An antibody Fv against a polymer-forming cytoskeletal protein

How does an antibody grip a surface where methionines and small glycines lie among asparagines and charged side chains? Covering nonpolar atoms releases water favorably, but each polar group covered needs a new partner. This is the problem posed by a polymer-forming cytoskeletal protein from Rhizobium rosettiformans.

Target: MEFFNKQIEGTLTLEQDLDFHGMINGNLTVPSGRILMMHGMINGDLVVDSGGRAHVAGTVNGTVINHGGEVTVEGTVYAVRDLDLTHPTLIAANAVVRPR

Starting Fv: VH: QVQLVQSGPEVKKPGTSMKISCKASGFTFTDVYIQWVRQARGQRLEWIGWILIESGDPNYAQKFQERVTITRDMSTSTAYMELSSLRSEDTAVYYCAAFSFKDLDFDYWGQGTLVTVSS VL: DIQMTQSPSSLSASVGDRVTITCRASQSINFTLNWYQQKPGRAPKLLIYAADYLASGVPSRFSGSGSGTDFTLTISSLQPEDFATYYCQQFFSLPFTFGQGTKLEIK

Structure prediction before any mutation:
Amino acid sequence: MEFFNKQIEGTLTLEQDLDFHGMINGNLTVPSGRILMMHGMINGDLVVDSGGRAHVAGTVNGTVINHGGEVTVEGTVYAVRDLDLTHPTLIAANAVVRPR
Amino acid sequence: QVQLVQSGPEVKKPGTSMKISCKASGFTFTDVYIQWVRQARGQRLEWIGWILIESGDPNYAQKFQERVTITRDMSTSTAYMELSSLRSEDTAVYYCAAFSFKDLDFDYWGQGTLVTVSS
Amino acid sequence: DIQMTQSPSSLSASVGDRVTITCRASQSINFTLNWYQQKPGRAPKLLIYAADYLASGVPSRFSGSGSGTDFTLTISSLQPEDFATYYCQQFFSLPFTFGQGTKLEIK
């Protein structure tokens, strides 16, 4: 799993498992077979494909869009959208879902 | 009971270096960035850089890149900022502040350290 | 670097007044903007985070609004302890830049 704590401009699809502590100004996609440990900030949407895995401990200033992956939220997100109701996003008791 | 305590004021000559400490207590030191911000008299706050405590990996504003070094010592829960090749325009109050992507309401600042650069 | 421009640079107001301070970013920063209060000789204190969320321990007379490039800090009924300088700060992109400040004075 690669560690990354720098700033990214633009939308990204993971090509490897990522321990992310940086900032991204755009959307981030976790494709099938990939794992994201999200400790940083996304200024956009987090998209998780079926077969993807994400743990959100940082902040998503946008929507977590779950197409059927394994997703947990402990940090702060704007909204959650589950598109496969057999794989709902798990929202921890200490998480913050911030409506706009 | 979160606290950031900075080292005391310094008077420096041009061309020398200064190093400020920022000792943290009351929270898990590895969970945050420590950022450094300065303010010259009557002027706006200016972001210098920060360090992710867990990794020890810093990021600097380009203006300071050539002269600043930010470090941490996990055994003493202390962050440091060193500025070299001091000039009179570096005279300012220097603050450390904790920042967390998990909790944007996390707002703790050191008391400030006055650094005076004069001949 | 993202420039942050505040308006006005200073203002005088009376206790009980409604006060409005604006902040404009040189590019869209969505809602990644903080408002700080700073009193002389003191470190800044967070008032509003992420454009419109009230920070812990901050009186409800403070509120924030805006997204994109235009942001507003409002004090609904000015109190004597509110005399300070107010700064906006973007946290969209490094380096995190501050506005030039708005000094609020009592009449």
């Amino acid at each position: 799993m690669e560690f990354f704590n720098k700033q990214i401009e633009g939308t990204l699809t993971l090509e490897q498992d990522l321990d992310f502590h940086g900032m991204i100004n755009g959307n981030l996609t976790v494709p099938s077979g990939r794992i994201l440990m999200m400790h940083g900030m996304i200024n956009g949407d987090l998209v998780v494909d079926s077969g993807g895995r994400a743990h959100v401990a940082g902040t998503v200033n946008g929507t977590v869009i779950n197409h059927g992956g394994e997703v947990t939220v402990e940090g702060t997100v704007y909204a959650v959208r589950d598109l496969d109701l057999t794989h709902p996003t798990l929202i921890a008791a200490n998480a913050v879902v911030r409506p706009r | 009971q979160v606290q950031l305590v900075q080292s005391g004021p310094e008077v420096k000559k041009p061309g020398t270096s200064m190093k400020i400490s920022c000792k943290a207590s009351g929270f898990t030191f590895t969970d945050v960035y420590i950022q450094w911000v300065r303010q010259a008299r009557g002027q706006r706050l200016e972001w210098i850089g920060w360090i992710l405590i867990e990794s020890g990996d810093p990021n600097y504003a380009q203006k300071f890149q050539e002269r600043v070094t930010i470090t941490r010592d996990m055994s003493t829960s202390t962050a440091y900022m060193e500025l070299s090749s001091l000039r009179s325009e570096d005279t300012a109050v220097y603050y450390c502040a904790a920042f967390s992507f998990k909790d944007l309401d996390f707002d703790y600042w050191g008391q400030g350290t006055l650094v005076t650069v004069s001949s | 670097d993202i420039q942050m421009t505040q308006s006005p640079s200073s203002l005088s107001a009376s206790v009980g007044d409604r006060v409005t301070i604006t902040c404009r970013a040189s590019q869209s920063i969505n809602f990644t903007l903080n408002w700080y209060q700073q009193k002389p000789g003191r470190a800044p204190k967070l008032l509003i985070y992420a454009a419109d969320y009230l920070a812990s321990g901050v009186p409800s007379r403070f509120s924030g609004s805006g997204s994109g490039t235009d942001f507003t800090l409002t004090i609904s009924s000015l109190q004597p302890e509110d005399f300070a300088t107010y700064y906006c700060q973007q946290f969209f992109s490094l380096p995190f830049t501050f506005g030039q400040g708005t000094k609020l004075e009592i009449k």

All structures and binding outcomes here come from computation, and none from experiment. Residues marked VH or VL belong to the antibody, numbered sequentially along each chain. Each mutant is compared with the working design, the best one so far.

1. What happens if we swap VH Tyr33 to Ala and VL Leu94 to Arg? The tyrosine hydrogen-bonds to the backbone of target His21, while the leucine rests on target Met23 and bonds through its backbone to target Gln7. The modelled interaction gets much weaker, and no reliable pose emerges. Either the lost tyrosine or a charge beside methionine could be responsible.

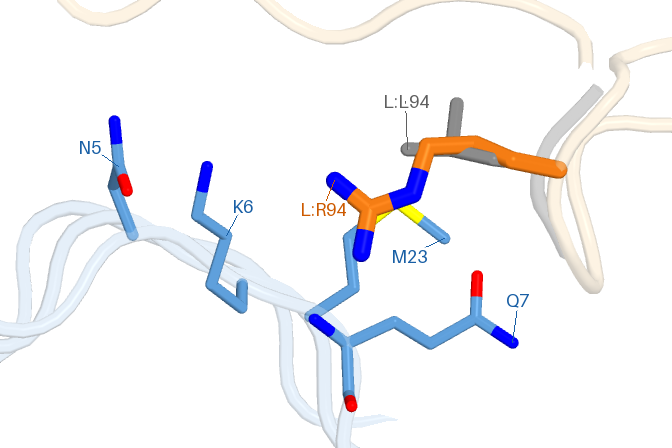
VL Leu94 to Arg, overlaid on the earlier pose near target Asn5, Lys6, Gln7 and Met23, with the old side chain gray, the new one orange and the target blue. Throughout, dashed lines are the polar contacts of just the one model drawn; some don't hold up in repeat predictions, and the text doesn't count them.

2. And VL Leu94 to Asn alone, putting an amide against target Met23? Again the modelled interaction is far weaker, with no trustworthy pose. Asparagine has the same backbone to offer target Gln7, so the loss of nonpolar character is the likely cause.

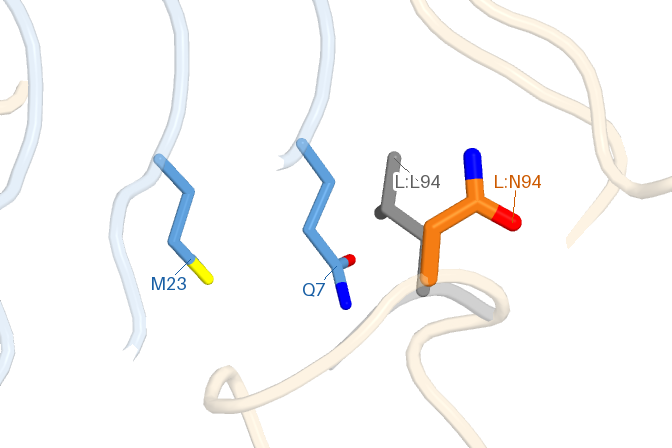
VL Leu94 to Asn, with target Gln7 and Met23.

3. How do VH Phe101 to Asp and VL Ser93 to Tyr fare together? The phenylalanine, in CDR-H3, covers target Met23, Gly40 and Met41, and its backbone bonds to target Thr59; the serine only grazes target Gln7, Met23 and Asn25. This mutant weakens the modelled interaction sharply and cannot be placed with confidence. Burying a carboxylate among methionines is probably costly, though the bulky tyrosine may share the blame.

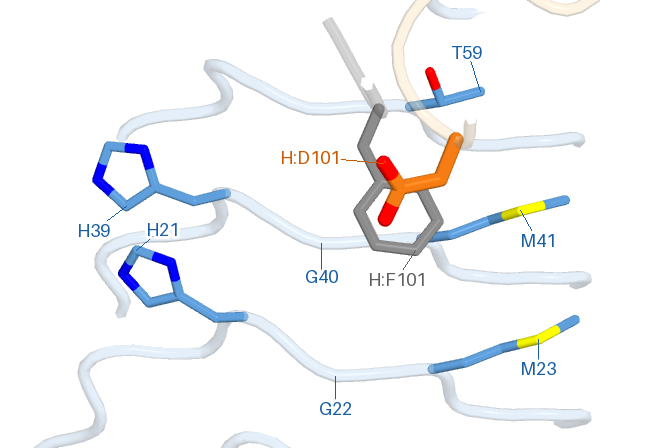
VH Phe101 to Asp, with target Met23, Gly40, Met41 and Thr59.

4. What about VH Leu104 to Gln, where the leucine just brushes target Thr59? The modelled interaction holds steady, so we keep leucine. Glutamine bonds to target Asn61, but VL Leu94 loses contact with target Met23, and the two effects may cancel.

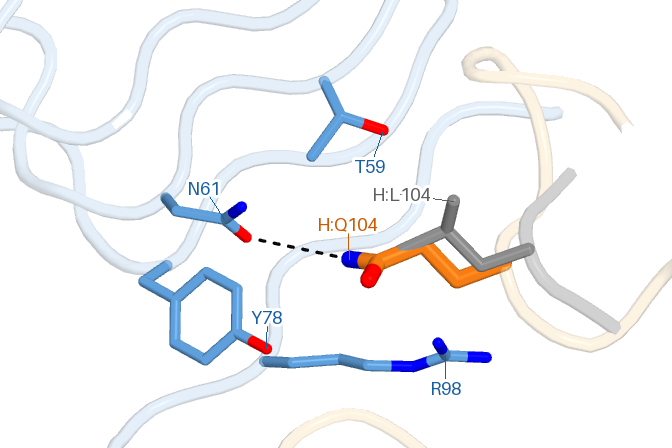
VH Leu104 to Gln, with target Thr59 and Asn61.

5. What does one hydroxyl do, in VL Phe96 to Tyr? The original CDR-L3 ring lies against target Met23. The modelled interaction gets weaker, and the pose becomes uncertain. Perhaps the hydroxyl is buried without a partner.

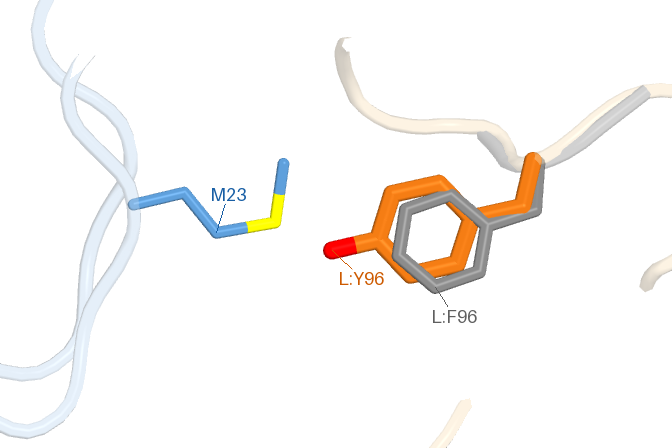
VL Phe96 to Tyr, overlaid on the earlier pose beside target Met23.

6. Suppose we combine VH Asp57 to Gln with VL Phe31 to Leu? The aspartate touches and hydrogen-bonds to target Asn5, and the ring contacts target Asn61, Arg98 and Arg100. Little changes in the modelled interaction, and neither swap is kept. Glutamine still bonds to Asn5, while leucine meets target Tyr78 and Arg100. These substitutes seem adequate, although VH Pro58 loses its backbone bond to target Lys6 and VL Leu94 slips off target Met23.

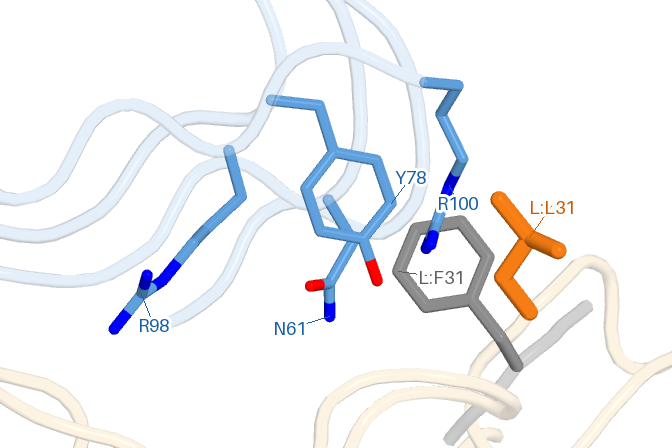
VL Phe31 to Leu, with target Asn61, Tyr78, Arg98 and Arg100.

7. What of VL Leu94 to Asp, an acid in the spot beside target Gln7 and Met23? A weaker modelled interaction results, without a dependable pose. Like asparagine, aspartate roughly keeps leucine's shape, which again suggests that polarity is the trouble.

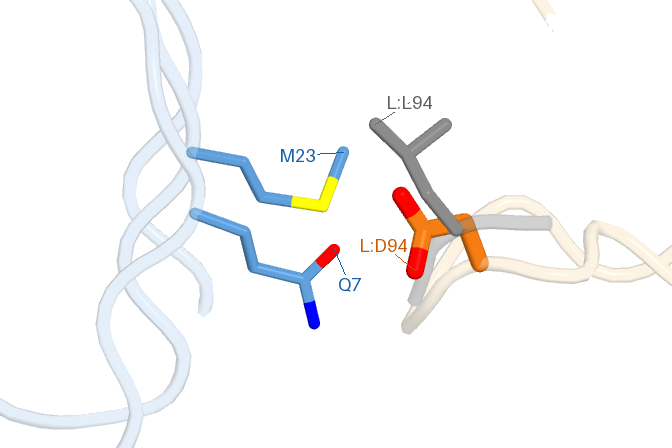
VL Leu94 to Asp, with target Gln7 and Met23.

8. What if two CDR-L3 residues shrink, VL Phe92 to Val and VL Leu94 to Ser? The ring lies over target Asn25 and Asn43, and the leucine over target Met23. The modelled interaction becomes much weaker, leaving the pose unresolved. Serine fits the pattern of polar replacements for this leucine, so we cannot tell what valine contributes.

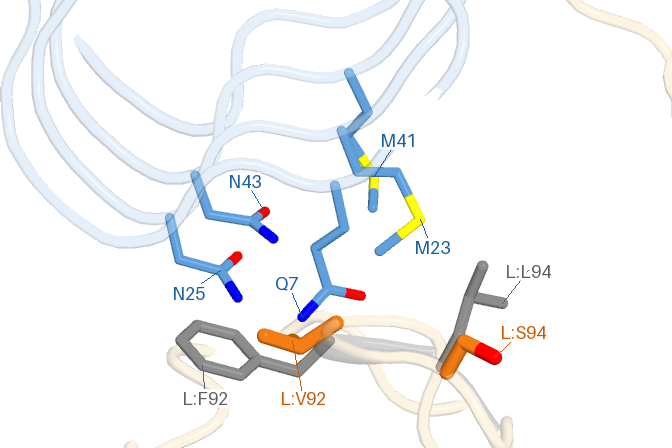
VL Phe92 to Val and Leu94 to Ser, overlaid on the earlier pose near target Gln7, Met23, Asn25 and Asn43.

9. Can VH Phe101 to Leu supply the cover that the ring gives target Met23, Gly40 and Met41? The modelled interaction weakens, and no convincing pose is found. Being nonpolar is apparently insufficient: a flat ring may fit over the glycine better than a branched chain does.

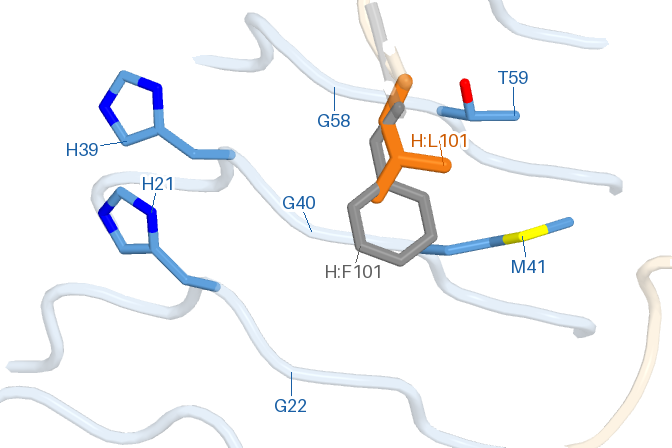
VH Phe101 to Leu, with target Gly40, Met41 and Thr59.

10. What follows from VH Glu54 to Lys plus VL Asn30 to Gln? The old residues scarcely reach target His21 and Asn43, respectively. The modelled interaction gets stronger, and this becomes the working design. Lysine lies against target Phe3 and forms a salt bridge with target Asp19, while glutamine settles onto Asn43. Longer reach and the reversed charge could both help, but we cannot divide the credit.

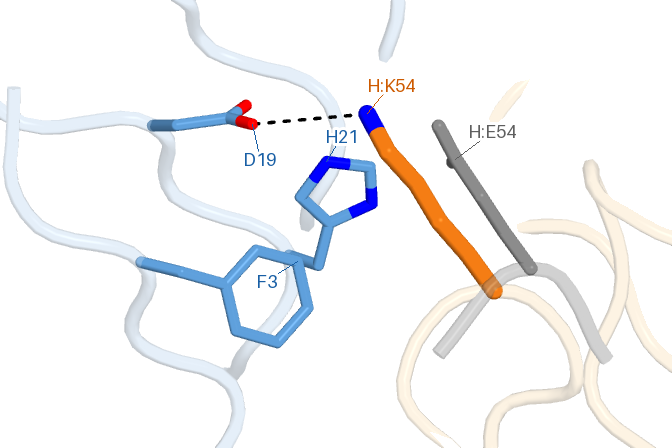
VH Glu54 to Lys, with target Phe3, Asp19 and His21.

11. What does removing a side chain do, in VH Ser55 to Gly? This CDR-H2 serine now touches target Phe3 and hydrogen-bonds to target Asn5. We get a stronger modelled interaction and carry the swap forward. Glycine hardly contacts either residue. VH Asp31 gains a bond to target His39, but VH Asp57 loses its packing on Asn5 and a salt bridge to target Lys6. The contacts do not explain the gain; glycine may let the loop relax.

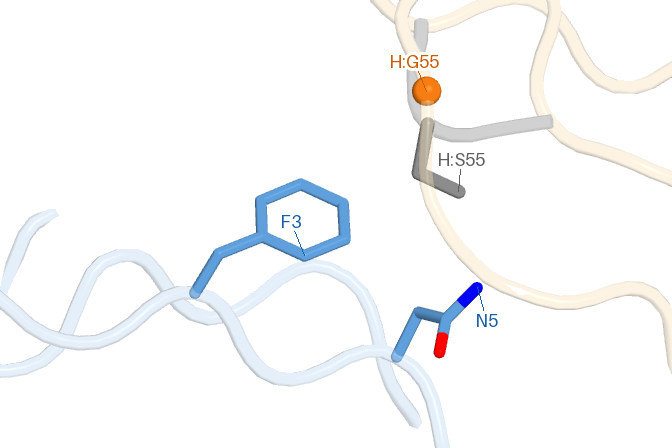
VH Ser55 to Gly, with target Phe3 and Asn5.

12. How is a hydroxyl received in VL Phe92 to Tyr, on the ring covering target Asn25 and Asn43? The modelled interaction strengthens, and tyrosine joins the working design. Both contacts remain, and a hydrogen bond to Asn25 appears. That bond comes from the antibody backbone, so the hydroxyl may help indirectly, by seating the ring among polar neighbors.

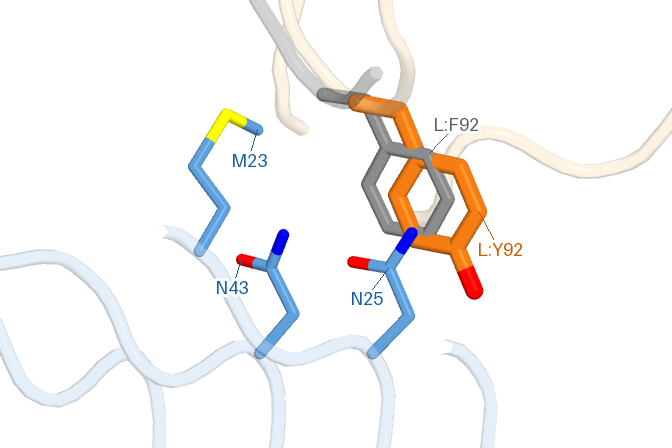
VL Phe92 to Tyr, with target Met23, Asn25 and Asn43.

13. What comes of VH Phe29 to Ser with VL Phe96 to Trp? The first has no lasting target contact, and the second touches target Met23. Together they make the modelled interaction stronger, so both stay. Serine remains out of contact, while tryptophan lies on Met23. VL Leu94 regains Met23, VH Pro58 bonds again to target Lys6, and VL Tyr53 meets target Arg100, though VH Lys54 loses its salt bridge. A broader, largely nonpolar ring may suit methionine where tyrosine's hydroxyl does not, but the serine could also contribute.

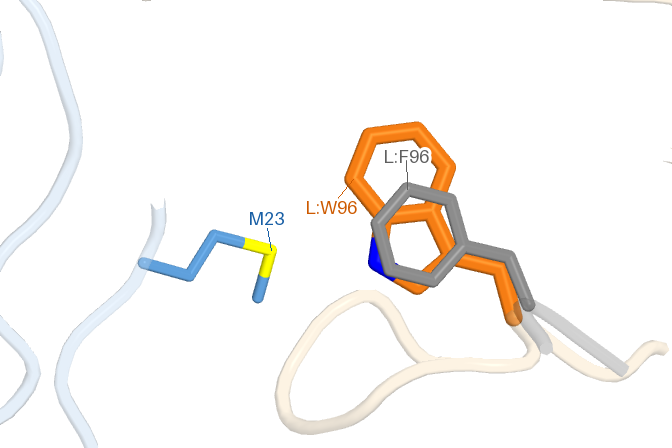
VL Phe96 to Trp, with target Met23.

14. Where do VL Phe31 to Asn and VL Tyr92 to His take us? The phenylalanine contacts target Asn61 and Arg100, and the tyrosine target Asn25 and Asn43. The modelled interaction is about level, and the working design stands. Asparagine bonds to Asn61, and histidine keeps Asn25 but loses Asn43. VL Ala50, Asp52 and Tyr53 all release Arg100, losses that the new bond may offset.

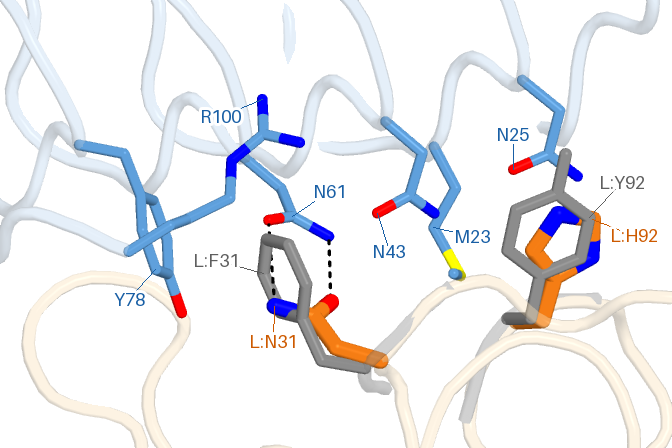
VL Phe31 to Asn and Tyr92 to His, with target Asn25, Asn43, Asn61 and Arg100.

15. What about VH Tyr33 to Phe with VL Ala50 to Pro? The tyrosine bonds to the backbone of target His21, and the alanine's backbone to target Arg100. The modelled interaction is essentially unchanged, so neither is adopted. Phenylalanine only skims His21, while proline keeps the Arg100 bond and adds contact with target Arg98, possibly in compensation.

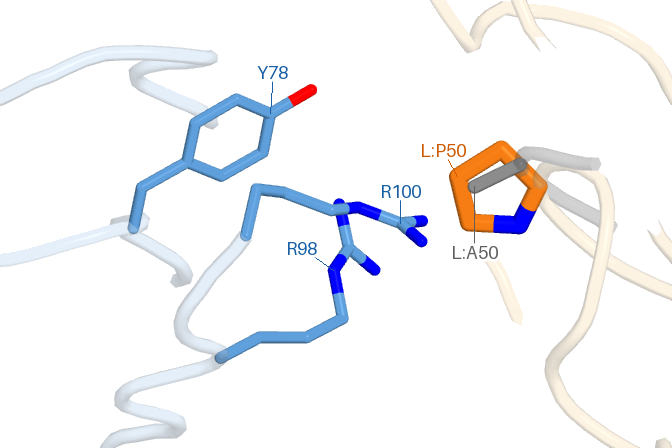
VL Ala50 to Pro, with target Tyr78, Arg98 and Arg100.

16. What happens on reversing a charge with VL Asp52 to Lys? This CDR-L2 aspartate forms a salt bridge with target Arg100. The modelled interaction gets weaker, and aspartate stays. Lysine finds no stable partner, VL Phe31 and Ala50 lose Arg100, and VL Tyr49 loses its bond to target Arg98. Repulsion from the arginines probably outweighs new VH contacts with target His21, His39 and Ala57.

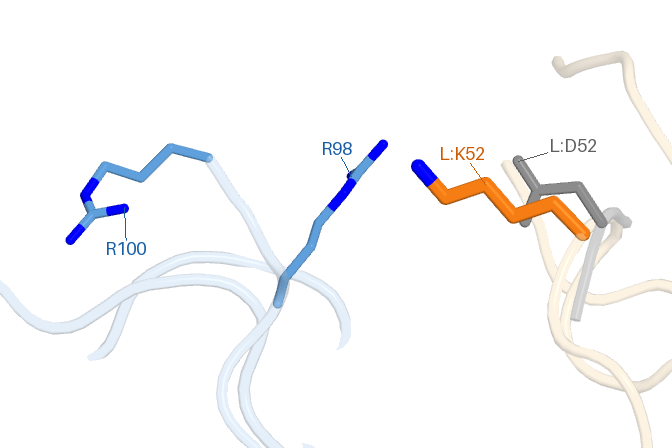
VL Asp52 to Lys, with target Arg98 and Arg100.

The best design is therefore mutant 13, with a confident pose and a modelled interaction far stronger than at the start. It carries VH Ser29, Lys54 and Gly55, and VL Gln30, Tyr92 and Trp96.

Final Fv: VH: QVQLVQSGPEVKKPGTSMKISCKASGFTSTDVYIQWVRQARGQRLEWIGWILIKGGDPNYAQKFQERVTITRDMSTSTAYMELSSLRSEDTAVYYCAAFSFKDLDFDYWGQGTLVTVSS VL: DIQMTQSPSSLSASVGDRVTITCRASQSIQFTLNWYQQKPGRAPKLLIYAADYLASGVPSRFSGSGSGTDFTLTISSLQPEDFATYYCQQFYSLPWTFGQGTKLEIK

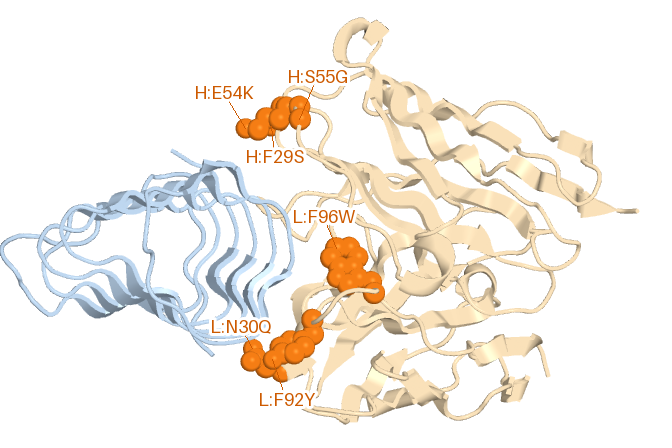
The final complex, with the target pale blue, the binder pale orange and side chains that differ from the start as orange spheres.

So what does this target want? The predictions favor nonpolar cover over its Met23, Gly40 and Met41: phenylalanine at VH 101, leucine at VL 94 and a ring at VL 96, with VL Phe91 alongside. Around that center, they favor tyrosine at VL 92 over the target's asparagines, glycine at VH 55, and aspartate at VL 52 facing target Arg100. VH Ser29 with VL Trp96, and VH Lys54 with VL Gln30, are supported only as pairs. They disfavor polar side chains at VL 94, a smaller side chain at VH 101, tyrosine at VL 96, and a positive charge facing the target's arginines.